Scientist: What surface of the target, the molybdenum cofactor carrier, does this nanobody cover? Here are the sequences.

Target: MSLLLRKIISGGQTGADMGALVSARELRIESGGVAPKGWLTEIGPQEALLRSFGLLECEEDGYPARTRRNVIDSDGTLVIGPYRSGGTRLTVETAAQFHKPLFLVPCPDPPNAAPDPVYVDRFRTWLDHHSIQVLNVAGSRESQTSGIEEFTHAFLVVALGSAHH

Starting binder: DVQLVESGGGLVQAGGSLRLSCAASGFTFSSHFMYWGRQAPGKGREWVSGIGGSGNSPAYASSVKGRFTISRDNAKNTLYLQMNNLKPEDTALYYCARFNRGPNRGVYWGQGTQVTVSS

Computed backbone of the complex, before any changes:
């Protein structure tokens, strides 16, 4: 079916955030989002890299402000990995508060496992059901879940790569 | 240096089979998710299949599911694509690829091998 999705956004952190941005580039889908003030990531400021993916700098300090902004500015959020604590919990709570659709994907096990076809098919159905045009992607940072960047990239490429946009 | 060298393409009649190979070198093959992609004449590159480092849970685009089988031999640093029941719309340049985590973040593609399916 034709895909309504036209933009993938994230907060620009390592791990799931970066995997989403790289997948958008490979799929020739527009990327963007809001990075923390100072372009912060766990490996330090990354202004040049994040600008190259079309991110903007948040006006407010800290990770929570840009996390909330990215949820609110999207049509729905994909979360990869654990979501019961930290910034990922904030993502889930913000989505609930603003009545934004949410789709949860568990961590890969082992870390280099292929995307589960059941979750890929359900994710495609979820995108169509909610008419998602702007997808926010959140999840673990790379230090928290080793290999999550590559997994997130693989998941999105598998899910979106055959839909020709 | 990273190298991905595809082989096994050729001309085949519809309904036929081919097996593609990708010889990998210059990196720890078993630690990477590997892809097959293809580019048909006049079209953009599309994803075909992928497989995790351990060889578990292979994934396929809907257009090839049930006809194509991805596999890997980590002892030989080789990725495979068995293509059965080939159709004219499978005609494309087939590429082996891996995710690149380094300064050139993105997907590293091989040079490709041509598959042509005649009706």
């Amino acid at each position: 079916m034709s895909l309504l999705l036209r933009k993938i956004i994230s907060g620009g952190q390592t791990g799931a955030d970066m995997g989403a941005l790289v997948s958008a580039r490979e799929l020739r889908i527009e990327s963007g989002g809001v990075a923390p003030k100072g372009w912060l990531t766990e490996i330090g400021p990354q202004e040049a890299l994040l600008r190259s993916f079309g991110l903007l700098e948040c006006e407010e300090d800290g990770y929570p402000a840009r996390t909330r902004r990215n949820v609110i500015d999207s049509d729905g959020t994909l979360v990869i990995g654990p979501y019961r604590s930290g910034g990922t919990r904030l993502t889930v709570e913000t989505a609930a508060q603003f009545h934004k659709p949410l789709f949860l994907v568990p961590c890969p096990d082992p870390p280099n496992a292929a995307p589960d076809p059941v979750y890929v098919d359900r994710f495609r159905t979820w995108l169509d059901h909610h008419s998602i045009q702007v997808l926010n992607v959140a999840g673990s940072r790379e230090s928290q879940t080793s290999g999550i960047e590559e997994f997130t990239h693989a998941f999105l490429v598998v899910a979106l790569g055959s839909a020709h946009h | 240096d990273v190298q991905l060298v595809e082989s096994g393409g050729g001309l085949v009649q519809a309904g036929g089979s081919l097996r593609l190979s990708c010889a990998a070198s210059g990196f720890t093959f078993s630690s990477h998710f590997m892809y097959w992609g293809r580019q048909a004449p006049g079209k953009g590159r599309e994803w075909v299949s992928g497989i995790g480092g351990s060889g578990n849970s292979p994934a396929y685009a809907s257009s090839v599911k049930g006809r194509f089988t991805i596999s890997r031999d980590n002892a030989k640093n080789t990725l495979y694509l068995q293509m059965n029941n080939l159709k004219p719309e499978d005609t494309a340049l087939y590429y082996c690829a891996r995710f690149n985590r380094g300064p050139n973040r993105g997907v590293y593609w091989g040079q490709g091998t041509q598959v042509t399916v005649s009706s």

Colleague: It covers helices and neighbouring loops. The target offers a hydrophobic patch at Ala154, Val157 and Val158, acidic side chains at Glu26, Glu149 and Glu150, and a loop from Asn112 to Pro115. All structures and outcomes here are computed, so experiments might disagree.

Scientist: Each step builds on the best design so far, the parent sequence. The binder's Gly52, in CDR2, grazes target Asn112 and Ala114, while Val107, in CDR3, rests against target Glu26. If we make Gly52→Met and Val107→Arg, do we lose predicted affinity?

Colleague: Yes, it falls. No reliable binding pose emerges, so contacts cannot tell us which replacement is responsible.

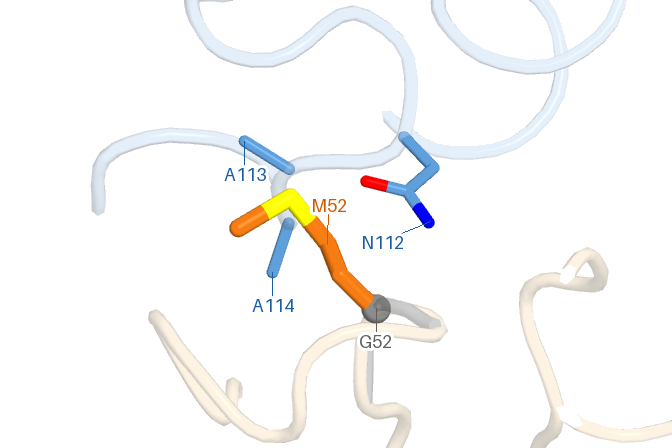
Gly52→Met overlaid on the parent's pose, with the old side chain gray, the new one orange, and target Asn112, Ala113 and Ala114 blue. Dashes in these pictures mark polar contacts in a single prediction; the discussion ignores those that don't recur across predictions.

Scientist: Tyr35, in CDR1, hydrogen-bonds to target His153 and touches Val157. Arg105, in CDR3, lies against target Met18 and Val22 and forms a salt bridge with Glu149. Might a variant with Tyr35→Phe and Arg105→Tyr be expected to bind more poorly?

Colleague: Yes, poorer binding is expected, and the pose is uncertain. Losing the hydroxyl, the positive charge or both could explain it.

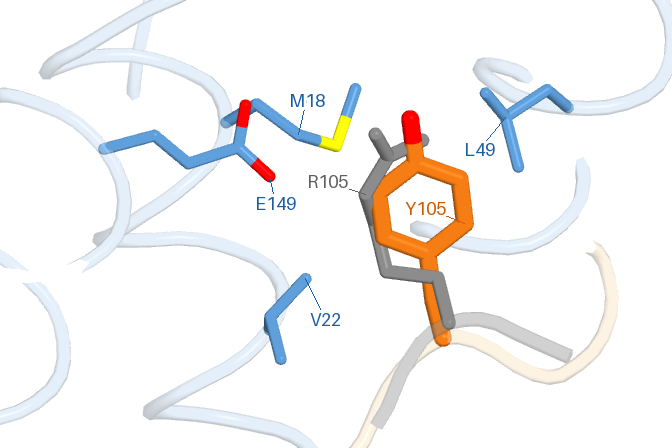
Arg105→Tyr with target Met18, Val22, Leu49 and Glu149.

Scientist: Phe33, in CDR1, sits against target Ala114, Pro115, Glu150 and Ala154, its backbone hydrogen-bonded to Glu150. Ser57, in CDR2, brushes target Ala114 and Pro115. Were the binder to carry Phe33→Val and Ser57→Asp, how would it fare?

Colleague: Likely worse than the parent sequence, with no dependable pose. Valine may be too short to span the target's loop and helix, or aspartate may suit those nonpolar neighbours poorly.

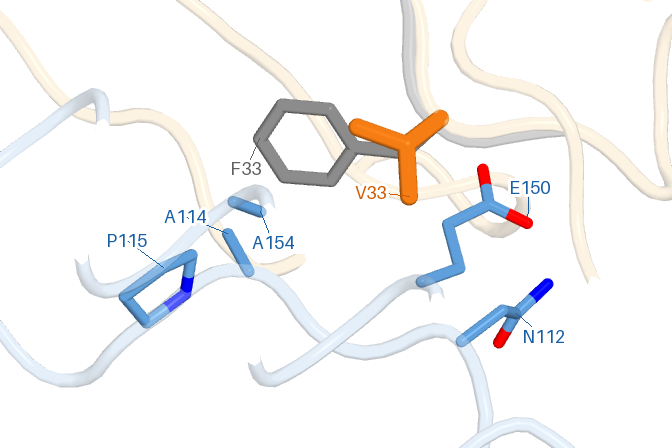
Phe33→Val overlaid on the parent's pose, with target Ala114, Pro115, Glu150 and Ala154.

Scientist: Take that same ring, and the binder's valine against target Glu26. Will Phe33→Lys with Val107→Gln let the modelled binder engage more strongly?

Colleague: No, less strongly, and its placement is unclear. A charge where the ring meets nonpolar surface may be costly, though the glutamine could also contribute.

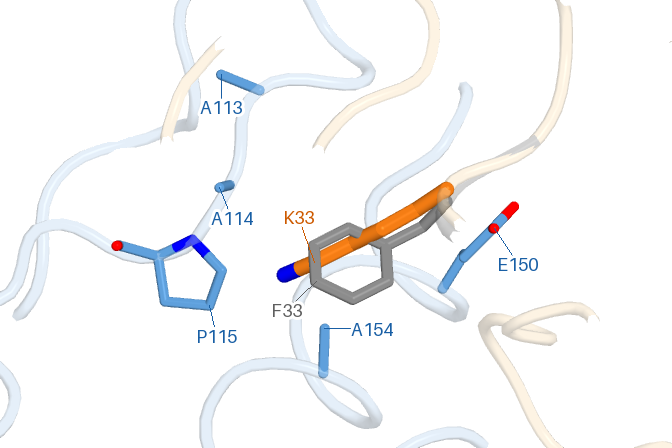
Phe33→Lys overlaid on the parent's pose, with target Ala114, Pro115, Glu150 and Ala154.

Scientist: Pro58, in CDR2, has no consistent contact with the target. If we make Pro58→Thr, do we lose predicted affinity?

Colleague: No, we gain a great deal, and Thr58 enters the parent sequence. It only grazes target Ala114, but binder Ser57 now hydrogen-bonds to that residue's backbone, and the backbone of binder Ser31 bonds to target Asn112. Binder Val107 reaches target His153, while binder Tyr35 loses its hydrogen bond there. Removing proline's rigid ring may let CDR2 settle against the target loop.

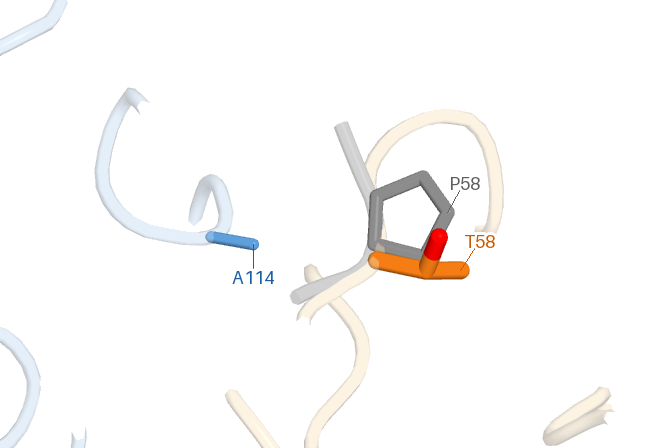
Pro58→Thr with target Ala114.

Scientist: In CDR3, Gly106 brushes target Val22, and Val107 touches target Glu26 and His153. Might Gly106→Arg with Val107→Thr be expected to bind more poorly?

Colleague: No, it should bind better, and both carry forward. Thr107 hydrogen-bonds to target Glu26, while Arg106 finds no lasting partner. Binder Tyr35 also bonds to Glu26, and binder His32 to target Glu150, although binder Arg101 loses its salt bridge there. Threonine offers the acid a hydroxyl at about valine's size, a plausible reason, but neither replacement is isolated.

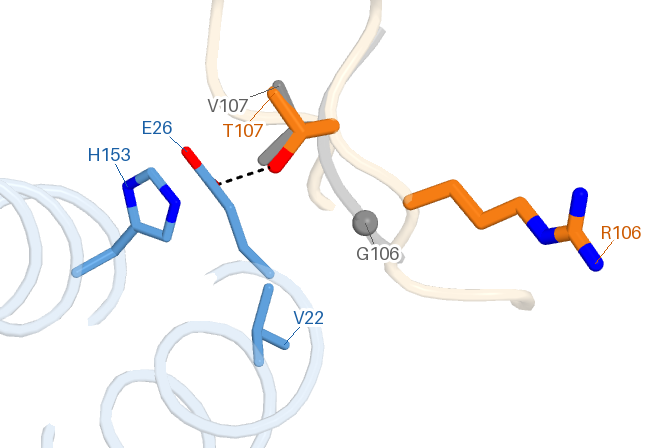
Val107→Thr and Gly106→Arg with target Val22, Glu26 and His153.

Scientist: Binder Phe33 still rests on target Ala114, Pro115 and Ala154, with its backbone bond to Glu150. Were the binder to carry Phe33→Ile alone, how would it fare?

Colleague: Likely far worse than the parent sequence, with no convincing pose. Hydrophobicity alone seems insufficient, and the flat ring's shape and reach probably matter.

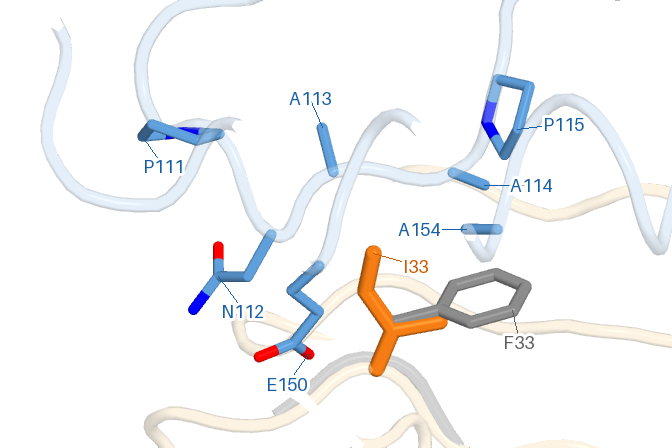
Phe33→Ile overlaid on the parent's pose, with target Pro111 through Pro115, Glu150 and Ala154.

Scientist: Gly53, in CDR2, shares a backbone-to-backbone hydrogen bond with target Asn112, and binder Thr107 bonds to target Glu26. Will Gly53→His with Thr107→Leu strengthen predicted engagement?

Colleague: No, it weakens greatly. His53 touches target Asn112 and Leu107 touches target Glu26 and His153, but both hydrogen bonds disappear, as do those from binder Ser31 and His32. The added packing, and a restored bond from binder Tyr35 to target His153, apparently cannot compensate.

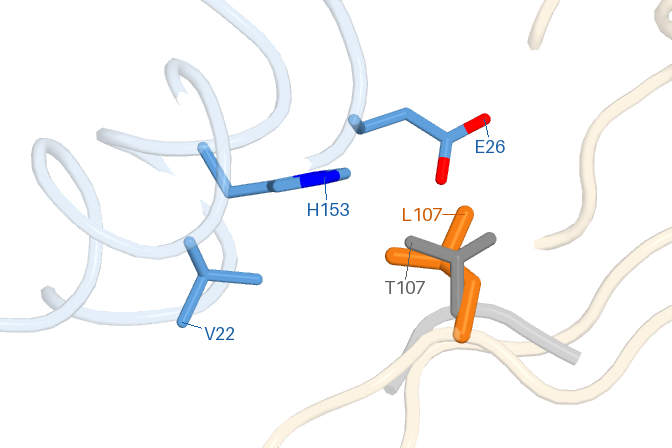
Thr107→Leu with target Val22, Glu26 and His153.

Scientist: Phe99, in CDR3, lies against target Val22, Glu149, Glu150 and His153, while binder Arg106 has no regular contact. If we make Phe99→Arg and Arg106→Gly, do we lose predicted affinity?

Colleague: Yes, it falls sharply. Arg99 forms a salt bridge with target Glu149 but leaves Val22, which the restored glycine only skims. Binder Arg101 regains its bridge to target Glu150, while binder His32 loses its bond there. Extra charge pairing may be a poor exchange for the ring, though the reversion at 106 could share the blame.

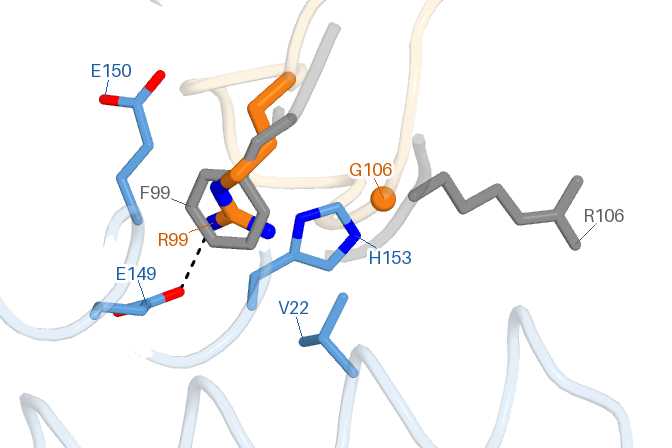
Phe99→Arg and Arg106→Gly with target Val22, Glu149, Glu150 and His153.

Scientist: His32, in CDR1, bonds to target Glu150, and binder Arg105 pairs with target Glu149 while touching Met18 and Val22. Might His32→Ser with Arg105→Tyr be expected to bind more poorly?

Colleague: Yes, much poorer binding is expected. Ser32 scarcely reaches target Glu150, and Tyr105 touches target Met18, Val22 and Leu49 without the salt bridge. Binder Ser31 and Tyr35 lose contacts too. Giving up partners for both acids is the likely cost.

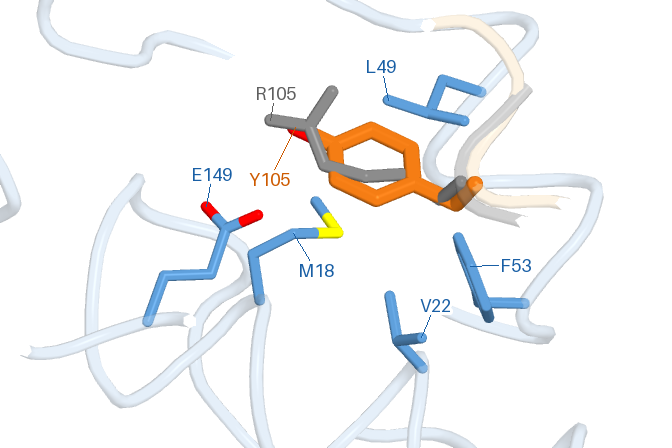
Arg105→Tyr with target Met18, Val22, Leu49, Phe53 and Glu149.

Scientist: Binder Gly53 holds target Asn112 backbone to backbone. Were the binder to carry only Gly53→Asn, how would it fare?

Colleague: Likely far worse than the parent sequence, and no trustworthy pose appears. Glycine may permit a close approach or a backbone bend that a side chain hinders.

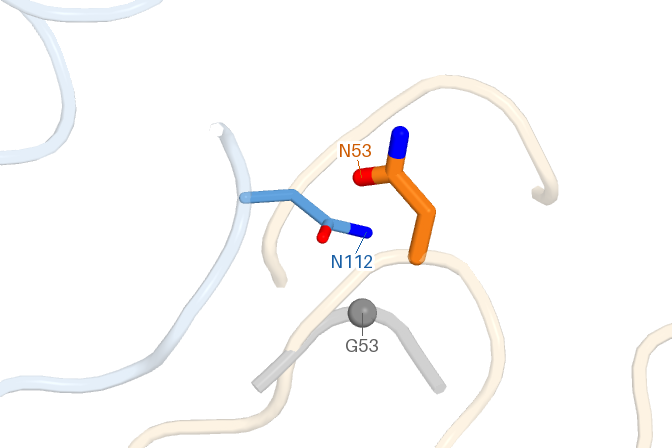
Gly53→Asn with target Asn112.

Scientist: What about His32→Asn with Gly53→Tyr, replacing the binder's hydrogen-bond partners for target Glu150 and Asn112? Will the modelled binder engage more strongly?

Colleague: No, far less strongly, without a settled pose. Tyrosine may crowd the target loop and asparagine may miss the acid, but their effects cannot be separated.

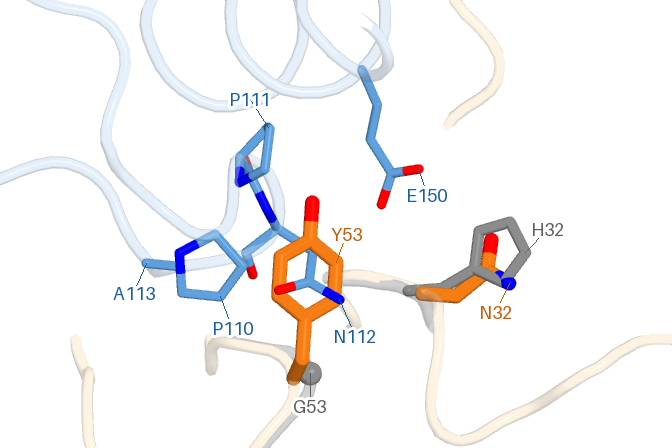
Gly53→Tyr and His32→Asn overlaid on the parent's pose, with target Pro110 through Ala113 and Glu150.

Scientist: Binder Thr58 lightly touches target Ala114, on the loop that binder Gly53 bonds to. If we make Gly53→Asn and Thr58→Tyr, do we lose predicted affinity?

Colleague: Yes, it drops steeply, and the pose is unresolved. Gly53→Asn does that alone, so we learn only that Tyr58 fails to rescue it.

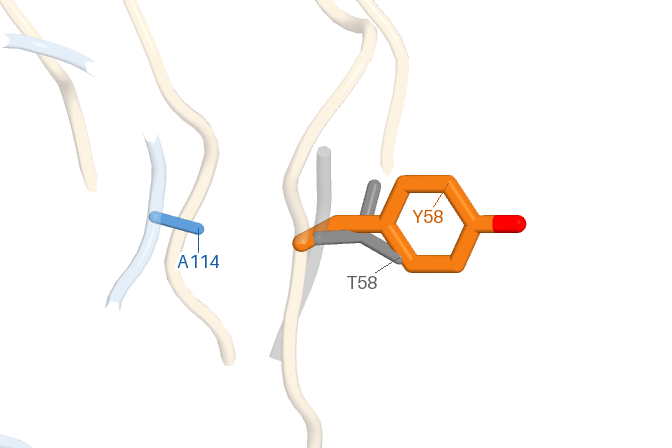
Thr58→Tyr overlaid on the parent's pose, with target Ala114.

Scientist: Binder Phe33 covers target Ala114, Pro115 and Ala154, and binder Gly53 bonds to target Asn112. Might Phe33→Met with Gly53→Ser be expected to bind more poorly?

Colleague: Yes, it should bind far more poorly, with no reliable arrangement on the target. Flexible methionine may not mimic the ring, and even serine may be too large. Either could account for the result.

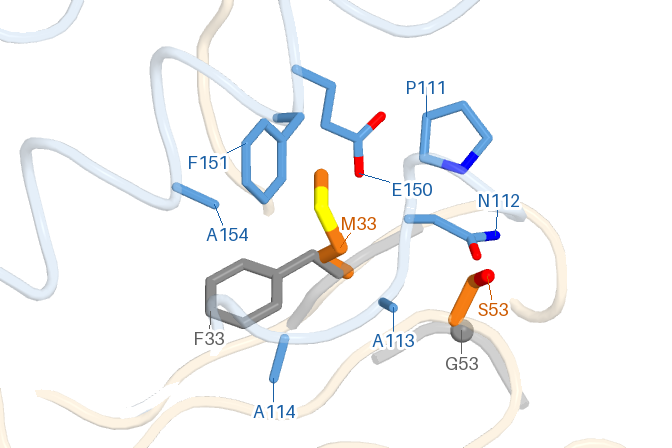
Phe33→Met and Gly53→Ser overlaid on the parent's pose, with target Asn112, Ala114, Glu150 and Ala154.

Scientist: Met34, in CDR1, makes no sustained target contact, while binder Phe99 lies against target Val22, Glu149, Glu150 and His153. Will Met34→Ile with Phe99→Tyr let the modelled binder engage more strongly?

Colleague: Yes, more strongly, and both are kept. Tyr99 retains those contacts and adds a hydrogen bond to target Glu149, while binder Arg101 comes to rest against target Glu150. Keeping the ring while adding a hydroxyl plausibly helps. Ile34 has no steady partner on the target, but could act indirectly.

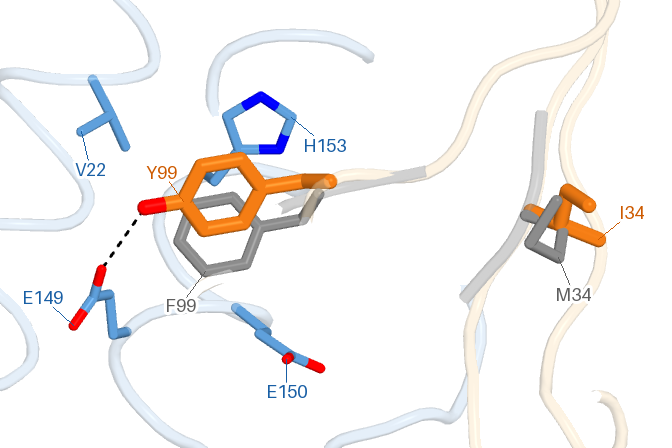
Phe99→Tyr and Met34→Ile with target Val22, Glu149, Glu150 and His153.

Scientist: Which design comes out best overall?

Colleague: The one carrying Met34→Ile, Pro58→Thr, Phe99→Tyr, Gly106→Arg and Val107→Thr. It is predicted to bind far better than the start, with a confidently modelled interface.

Final binder: DVQLVESGGGLVQAGGSLRLSCAASGFTFSSHFIYWGRQAPGKGREWVSGIGGSGNSTAYASSVKGRFTISRDNAKNTLYLQMNNLKPEDTALYYCARYNRGPNRRTYWGQGTQVTVSS

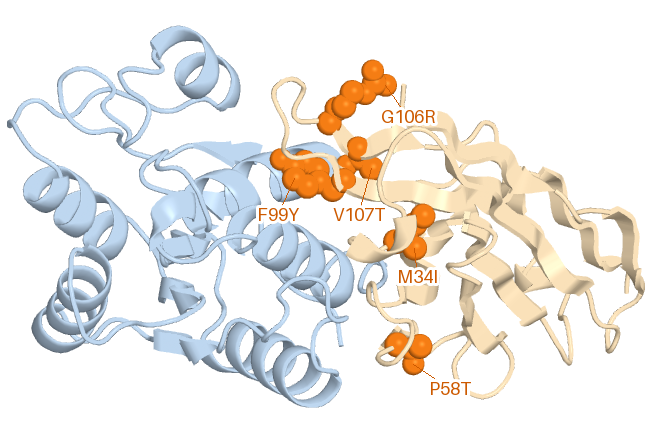
The whole final complex, with the target pale blue, the binder pale orange and side chains that differ from the start as orange spheres.

Scientist: So what does this target want from a binder?

Colleague: Along the target loop, the predictions favor a close backbone fit: glycine at binder position 53, hydrogen bonds from Ser31 and Ser57, and threonine over proline at 58. Over the hydrophobic patch they favor the binder's Phe33, accompanied by Tyr35 and framework Trp47, though no step probes that tryptophan.

For the target's acids, they favor hydrogen-bond donors and well-placed positive charges. Binder Tyr35 and Thr107 meet target Glu26, binder His32 and Arg98 meet target Glu150, and binder Tyr99, Arg101 and Arg105 meet target Glu149, with Arg101 also reaching target Glu142.

They argue most directly against adding a side chain at binder position 53 or giving up the ring at 33. Paired replacements also caution against trading the ring at 99 for a charge, or removing the acids' partners at 32, 105 and 107.